User: A methionine on one strand of my target offers a nanobody both an oily side chain and a backbone to hydrogen-bond with. The target is an antibiotic biosynthesis monooxygenase from Novosphingobium sp.

Target sequence: MAEKENWGLLGRMVAKPGKRDELIAALQESSRDVPGKLVYLIQLEQDDPDAFWINEVWADKASYDACLTMPQVGRGMEAIQSLVAGMEHRTETVPLGDFD

Starting nanobody: QVQLVESGGGLVQAGGSLRLSCTASGYTVERYVTAWYRQAPGKERELVAAITGSRYTNYADSVKGRFTISRDNTKNTVSLQMDSLKPEDTAVYYCNAFGFDDELNNLLSFWGQGTQVTVSS

Here is the predicted structure of the unmutated complex.
């Protein structure tokens, strides 16, 4: 664990009514092909058609920070913001496992 | 009320320096990613430099070694020191900030109005 410090982020997103598919597409496009993104798992809630969870695993926190400075992420953020109604349970985690 | 205010633009001779400032109100800069973009006439807006809450920085290749982005938490300001300016650096420079706001439980993205930088040869 200390030698390999993978970094995780888990959260629940709520899209504006009817916008869940569009929000997911915007998230996937803004983070496409970024270095150090090991897992990007989106899970749709069965009972709320506007809600879903994202579980991310990154090589390390620095890789996540580097991603945030990429032009495509900054450009995509306005589209994402226009589609999001809220974000809940945002939690930074220590993922266990082999993600390479 | 959230605002970003740019300052420090102006006219400068090639080889000169300018320091741009982006001062935030309504949130703290250390919790957001702050970036400078620029747009020259007839061109797309492009990223110039960015700094994260943890102070990770990134620069466009065209400005590496000449520009330095920095953050001052006590003044709630992100600055862009621009040295060795070239006519190609002429553009409107915009400050952008984005991040997660704990009080609103949401992602926020804000832009300033822009400040003109003109580099004469």
């Amino acid at each position: 664990m200390a030698e390999k410090e993978n970094w995780g982020l888990l959260g629940r997103m709520v899209a504006k009514p009817g916008k869940r598919d569009e929000l997911i597409a915007a998230l996937q496009e803004s983070s496409r092909d970024v270095p150090g993104k090991l897992v990007y798992l989106i899970q749709l809630e069965q009972d709320d058609p506007d809600a879903f969870w994202i579980n991310e695993v990154w090589a390390d926190k620095a890789s996540y920070d580097a991603c945030l400075t990429m032009p495509q992420v900054g450009r995509g953020m306005e589209a994402i913001q226009s589609l999001v109604a809220g974000m809940e349970h945002r939690t930074e985690t220590v993922p266990l496992g082999d993600f390479d | 009320q959230v605002q970003l205010v740019e300052s420090g633009g102006g006219l400068v001779q090639a080889g000169g320096s300018l320091r741009l400032s982006c001062t935030a109100s309504g949130y703290t800069v250390e919790r957001y990613v702050t970036a400078w973009y620029r747009q020259a006439p007839g061109k797309e807006r492009e990223l110039v430099a960015a700094i994260t809450g943890s102070r990770y920085t990134n620069y466009a290749d065209s400005v590496k070694g000449r520009f330095t982005i920095s953050r001052d938490n006590t003044k709630n300001t992100v600055s862009l020191q621009m040295d060795s300016l070239k006519p190609e650096d002429t553009a409107v420079y915009y400050c952008n900030a984005f991040g997660f706001d704990d009080e609103l439980n949401n992602l926020l993205s804000f832009w300033g109005q822009g400040t003109q930088v003109t580099v004469s040869s």

Numbering sequentially along each chain, how do they meet?

Reply: The structures and every effect on binding here are computed predictions, not measurements. That methionine is the target's M87, and the binder's CDR3 loop lies against it and reaches the target's L68, M77, Q81 and R90. CDR2 covers a target helix carrying D65, A66 and T69, while CDR1 touches L68 and the framework meets P71 and E78. Each round makes changes to the binder and is compared with the incumbent, the best design so far.

User: What does Y56L+L108P do?

Reply: Predicted affinity is lower. In CDR2, Y56 rests on the target's D65, A66 and T69, and leucine no longer reaches T69. Position 108 in CDR3 only grazes the target's Q81 either way, though proline restricts a backbone, so either change could be responsible.

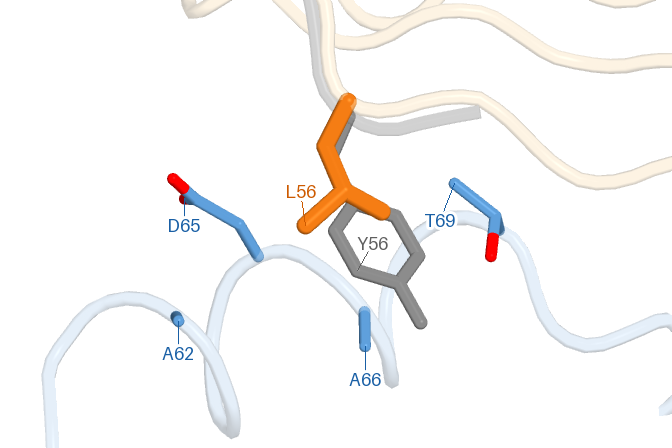
Y56L beside the target's D65, A66 and T69, with the old side chain gray, the new one orange and target residues blue. Dashes in these pictures mark polar contacts in a single prediction; some don't hold up in repeat predictions, and the text doesn't count them.

User: And A50L+Y56S, both in CDR2?

Reply: The pair is predicted to destabilize the complex severely. A50 sits against the target's T69, where leucine may be too bulky, and serine removes the ring lying along the same helix. The variant has no reliable modelled placement, so its contacts cannot test that idea.

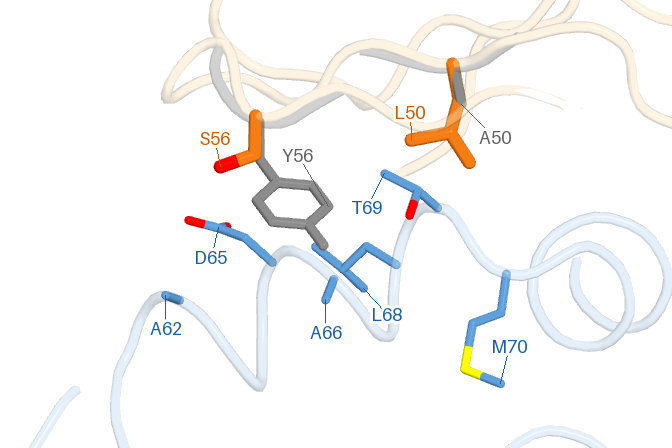
A50L+Y56S laid onto the earlier design's pose, near the target's D65, A66, L68 and T69.

User: What about S54K+F98H?

Reply: Predicted affinity is much lower. S54 in CDR2 hydrogen-bonds to the target's D65, whereas lysine merely leans on it despite the opposite charge. F98 in CDR3 nestles against the target's L68 and M77; histidine keeps M77 and bonds to the L68 backbone, but is probably a poorer partner for those oily side chains.

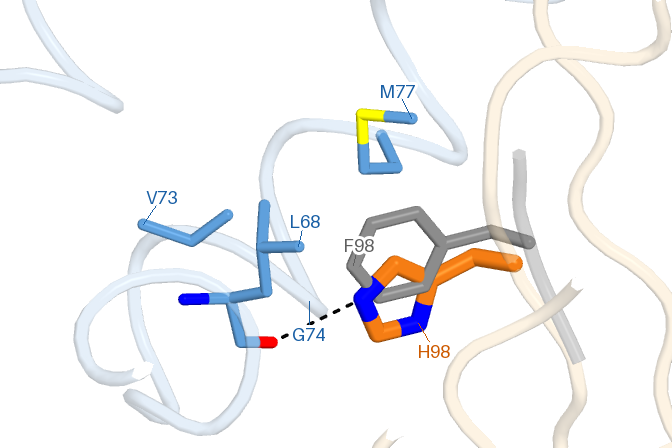
F98H among the target's L68, V73, G74 and M77.

User: How does V33S+L107F fare?

Reply: It is predicted to destabilize the complex greatly. V33 in CDR1 touches the target's L68, and L107 in CDR3 lies on its M77 and M87. Serine may give up a hydrophobic contact and phenylalanine may crowd the methionines, but the variant's position is too uncertain to tell.

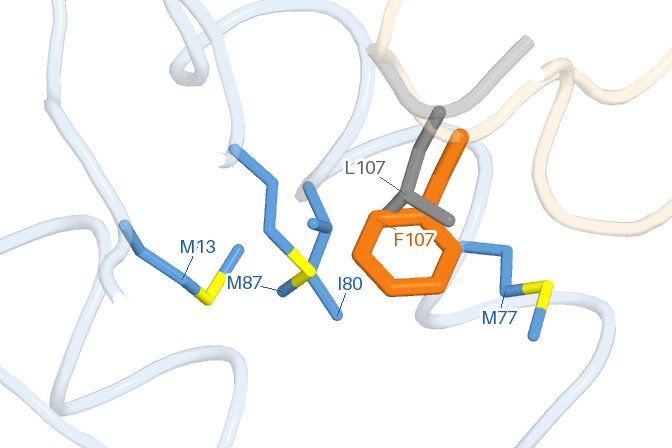
L107F with the target's M13, M77, I80 and M87.

User: Next, N58E+L107N?

Reply: This gives lower predicted affinity. Position 58 in CDR2 stays against the target's T69, but the polar N107 leaves both methionines and just brushes Q81. CDR3 rearranges: F100 and L108 take up the target's M77 and N106 bonds to the A85 backbone, while F100 loses R90 and N105 loses its backbone bond with M87. This suggests that leucine helps seat the loop.

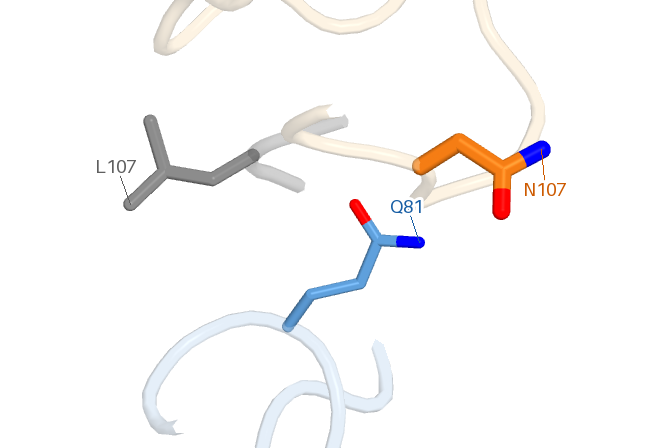
L107N near the target's Q81, with the old binder laid onto the new pose.

User: What happens with Y56L+N106D?

Reply: Predicted affinity comes out lower. L56 again falls short of the target's T69. N106 in CDR3 skims target residues V84 through M87, and aspartate skims only V84 and M87. Two setbacks sharing Y56L cast suspicion on leucine, though it never appears alone.

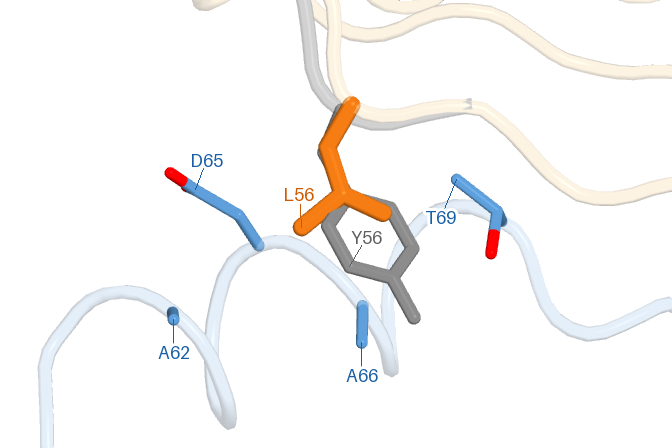
Y56L with the target's A62, D65, A66 and T69.

User: And N58E+F98Q?

Reply: Together they are predicted to destabilize the complex. E58 still touches the target's T69. Q98 keeps M77 but trades L68 for contact and a backbone bond with the target's G74. The binder's L107 gains I80 and its S109 bonds to E78, yet these additions apparently cannot offset losing the ring, adding the charge, or both.

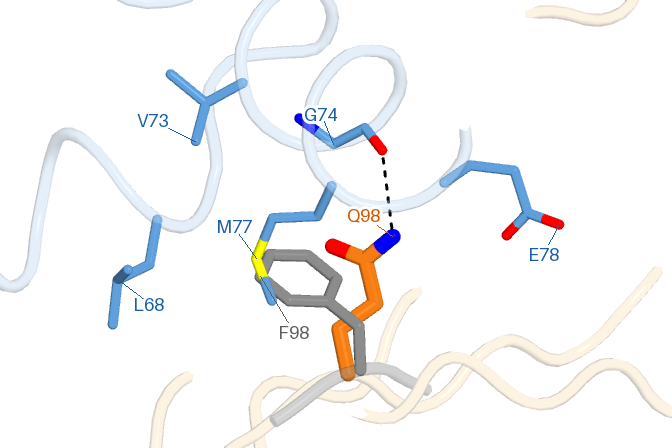
F98Q beside the target's L68, G74, M77 and E78.

User: What comes of V33I+L108Y?

Reply: Predicted affinity is far lower. Isoleucine touches the target's L68 as valine does, and tyrosine at 108 stays on the fringe of Q81. Both are larger than what they replace, but the contacts do not explain the drop.

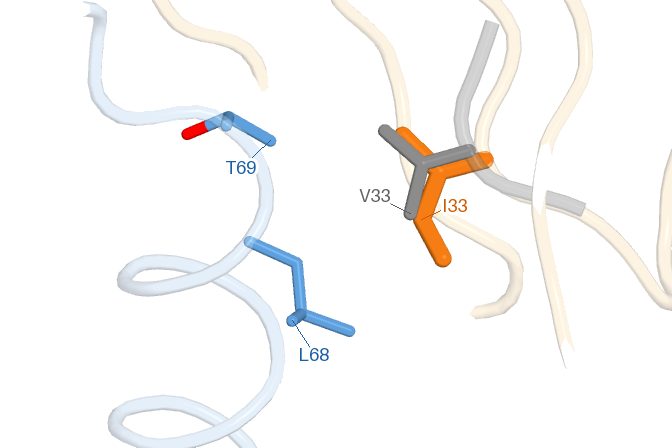
V33I next to the target's L68 and T69.

User: How about T52S+S54G in CDR2?

Reply: Predicted affinity is higher, and this becomes the incumbent. T52 only presses on the target's D65, while S52 also hydrogen-bonds to it. G54 bonds to D65 through its backbone, replacing the bond from serine. A carboxylate can accept several hydrogen bonds, and smaller residues plausibly let the loop settle around it.

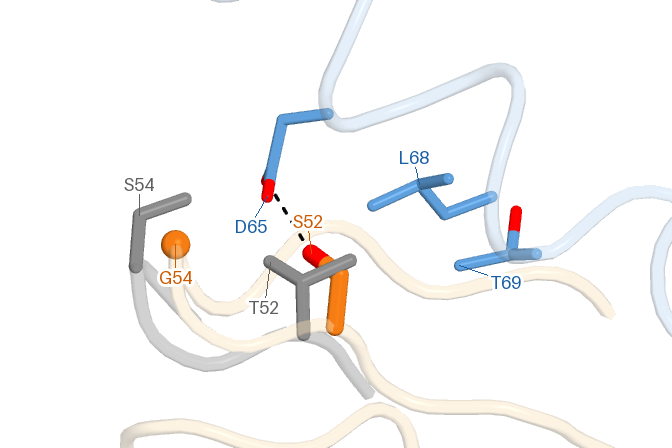
T52S+S54G near the target's D65, L68 and T69.

User: From there, what does I51R+Y56W do?

Reply: It is predicted to destabilize the complex. Position 51 in CDR2 hardly meets the target's T69 with either residue. Tryptophan adds T69 to the D65 and A66 that Y56 now touches, but the framework's W111 loses its hydrogen bond to the target's E78. Covering more of the helix is evidently no guarantee.

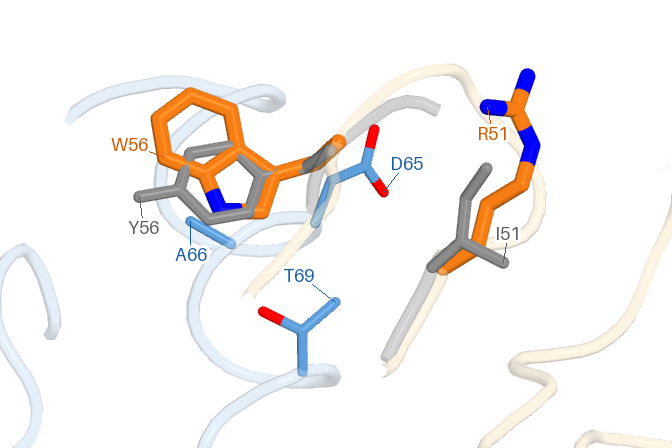
I51R+Y56W alongside the target's D65, A66 and T69.

User: And G53S+F100Y?

Reply: This pair is predicted to stabilize the complex and is carried forward. In CDR3, Y100 keeps phenylalanine's contacts with the target's M87 and R90 and adds a hydrogen bond to the M87 backbone. Position 53 in CDR2 remains marginal to D65. Tyrosine's hydroxyl is the likelier explanation, although the two changes are not separated.

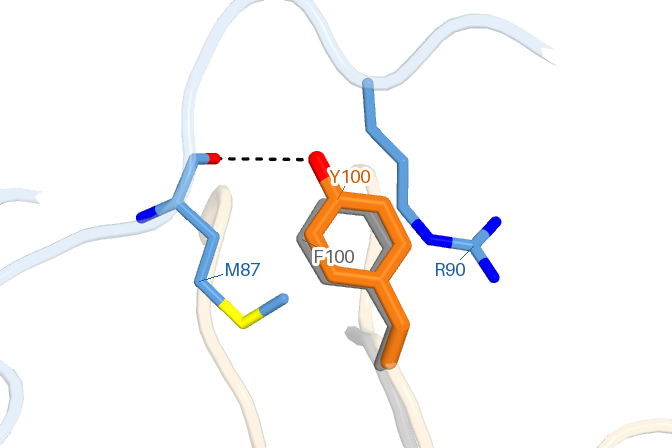
F100Y with the target's M87 and R90.

User: What about Y56A+N105Q?

Reply: Predicted affinity is higher, making this the new incumbent. Y56 at this stage touches the target's A66 and T69, and alanine keeps only A66. In CDR3, Q105 preserves the backbone-to-backbone bond with the target's M87, and neighboring N106 gains a bond to the A85 backbone. A better fit along the strand may be the benefit, and the ring at 56 appears dispensable here.

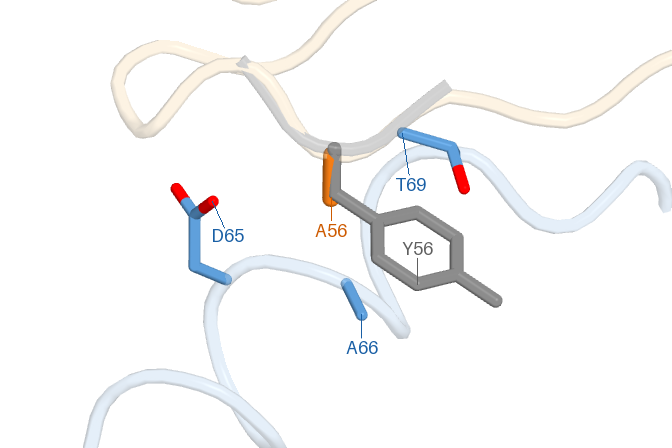
Y56A facing the target's D65, A66 and T69.

User: How does T34S+S52T compare?

Reply: Its predicted affinity is lower. Position 34 in CDR1 has no lasting contact with the target either way. T52 keeps the hydrogen bond to the target's D65 and even adds L68, so lost contacts are not the explanation. Either change might subtly alter loop shape.

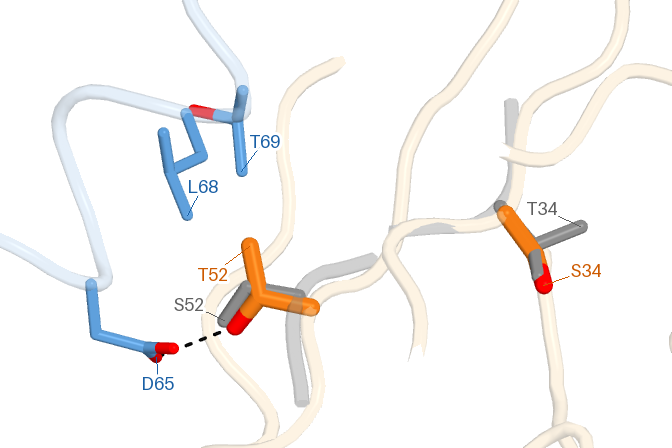
T34S+S52T with the target's D65, L68 and T69.

User: And T28L+R55G?

Reply: Predicted affinity is essentially unchanged, so the incumbent stays. Position 28 in CDR1 makes no consistent target contact, and 55 in CDR2 only brushes the target's D65 before and after. The binder's S53 picks up a hydrogen bond to D65, without a net benefit.

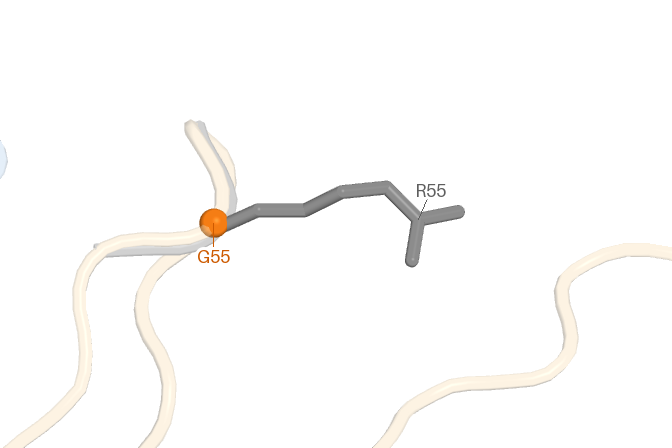
R55G, with no target residue close enough to be drawn.

User: What is the effect of F98S+L108Y?

Reply: The changes are predicted to destabilize the complex. S98 loses the target's L68 and scarcely reaches M77, while Y108 remains peripheral to Q81. Uncovering that hydrophobic patch is a plausible cost, but L108Y also features in an earlier setback and may share the blame.

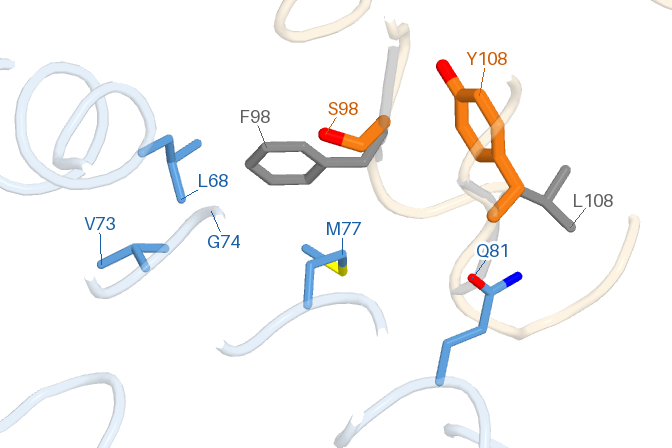
F98S+L108Y near the target's L68, M77 and Q81.

User: What about T57H+Q105L?

Reply: The result is lower predicted affinity. Position 57 in CDR2 still just grazes the target's T69, and L105 keeps the backbone bond with M87. Elsewhere, the binder's R55 and A56 gain backbone bonds to D65, but F98 loses the target's L68 and L107 loses its I80. The binder seems to shift toward the aspartate at the expense of hydrophobic contact.

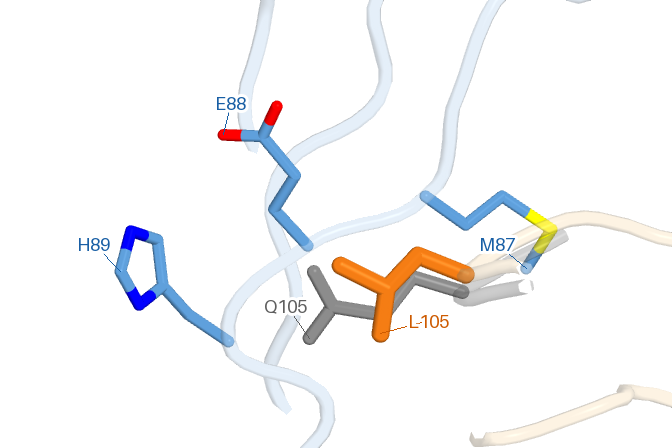
Q105L along the target's M87, E88 and H89.

User: And R55N+N58I?

Reply: Predicted affinity is sharply lower. N58 in the incumbent both touches the target's T69 and hydrogen-bonds to its backbone; isoleucine's side chain can only touch. N55 drifts from D65, and the binder's L107 loses I80, while S109 gains a backbone bond to Q81. Since 55 tolerates glycine in another pairing, N58I is the stronger suspect.

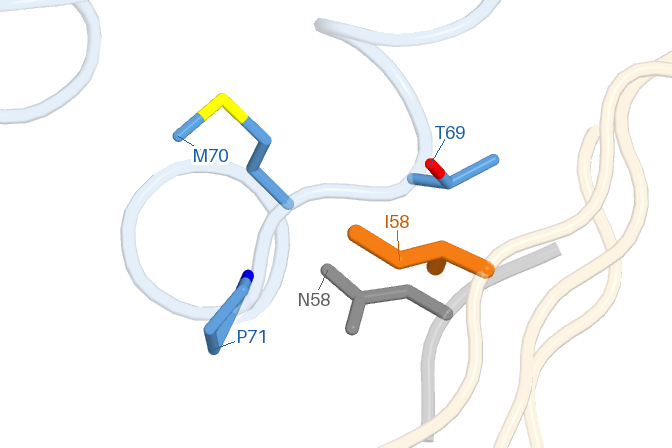
N58I beside the target's T69, M70 and P71.

User: Which design is best overall?

Reply: The one carrying T52S+G53S+S54G+Y56A+F100Y+N105Q. Its predicted affinity is much higher than the starting nanobody's, and its interface is modelled with confidence.

Final sequence: QVQLVESGGGLVQAGGSLRLSCTASGYTVERYVTAWYRQAPGKERELVAAISSGRATNYADSVKGRFTISRDNTKNTVSLQMDSLKPEDTAVYYCNAFGYDDELQNLLSFWGQGTQVTVSS

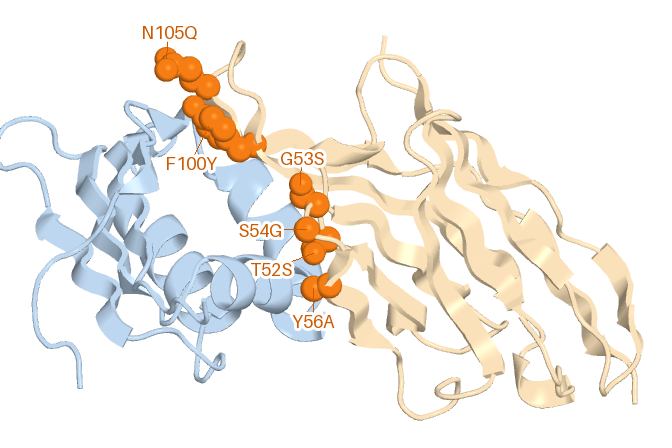
The whole final complex, with the target pale blue, the binder pale orange and side chains that differ from the start as orange spheres.

User: So what does this target want from a binder?

Reply: The predictions favor a hydrophobic center flanked by hydrogen bonds, bearing in mind that every change comes paired with another. In the center, the binder's F98 covers the target's L68 and M77, V33 meets L68, and L107 lies on M77, I80 and Q81.

On one flank, small residues in CDR2 suit the target's helix: S52 and G54 bond to D65, A50 and A56 fit against T69 and A66, and the amide-bearing N58 bonds to the T69 backbone. On the other, the target's strand offers backbone partners, M87 for the binder's Y100 and Q105, and A85 for N106, with the Y100 ring also resting on R90. The framework contributes L47 against the target's P71 and W111 bonded to E78.

The predictions argue against polar replacements at binder positions 98 and 107, extra bulk at 33, 50, 54 or 107, leucine or tryptophan at 56, glutamate or isoleucine at 58, and proline or tyrosine at 108. They also disfavor adding hydrogen bonds at the cost of the hydrophobic contacts in the center.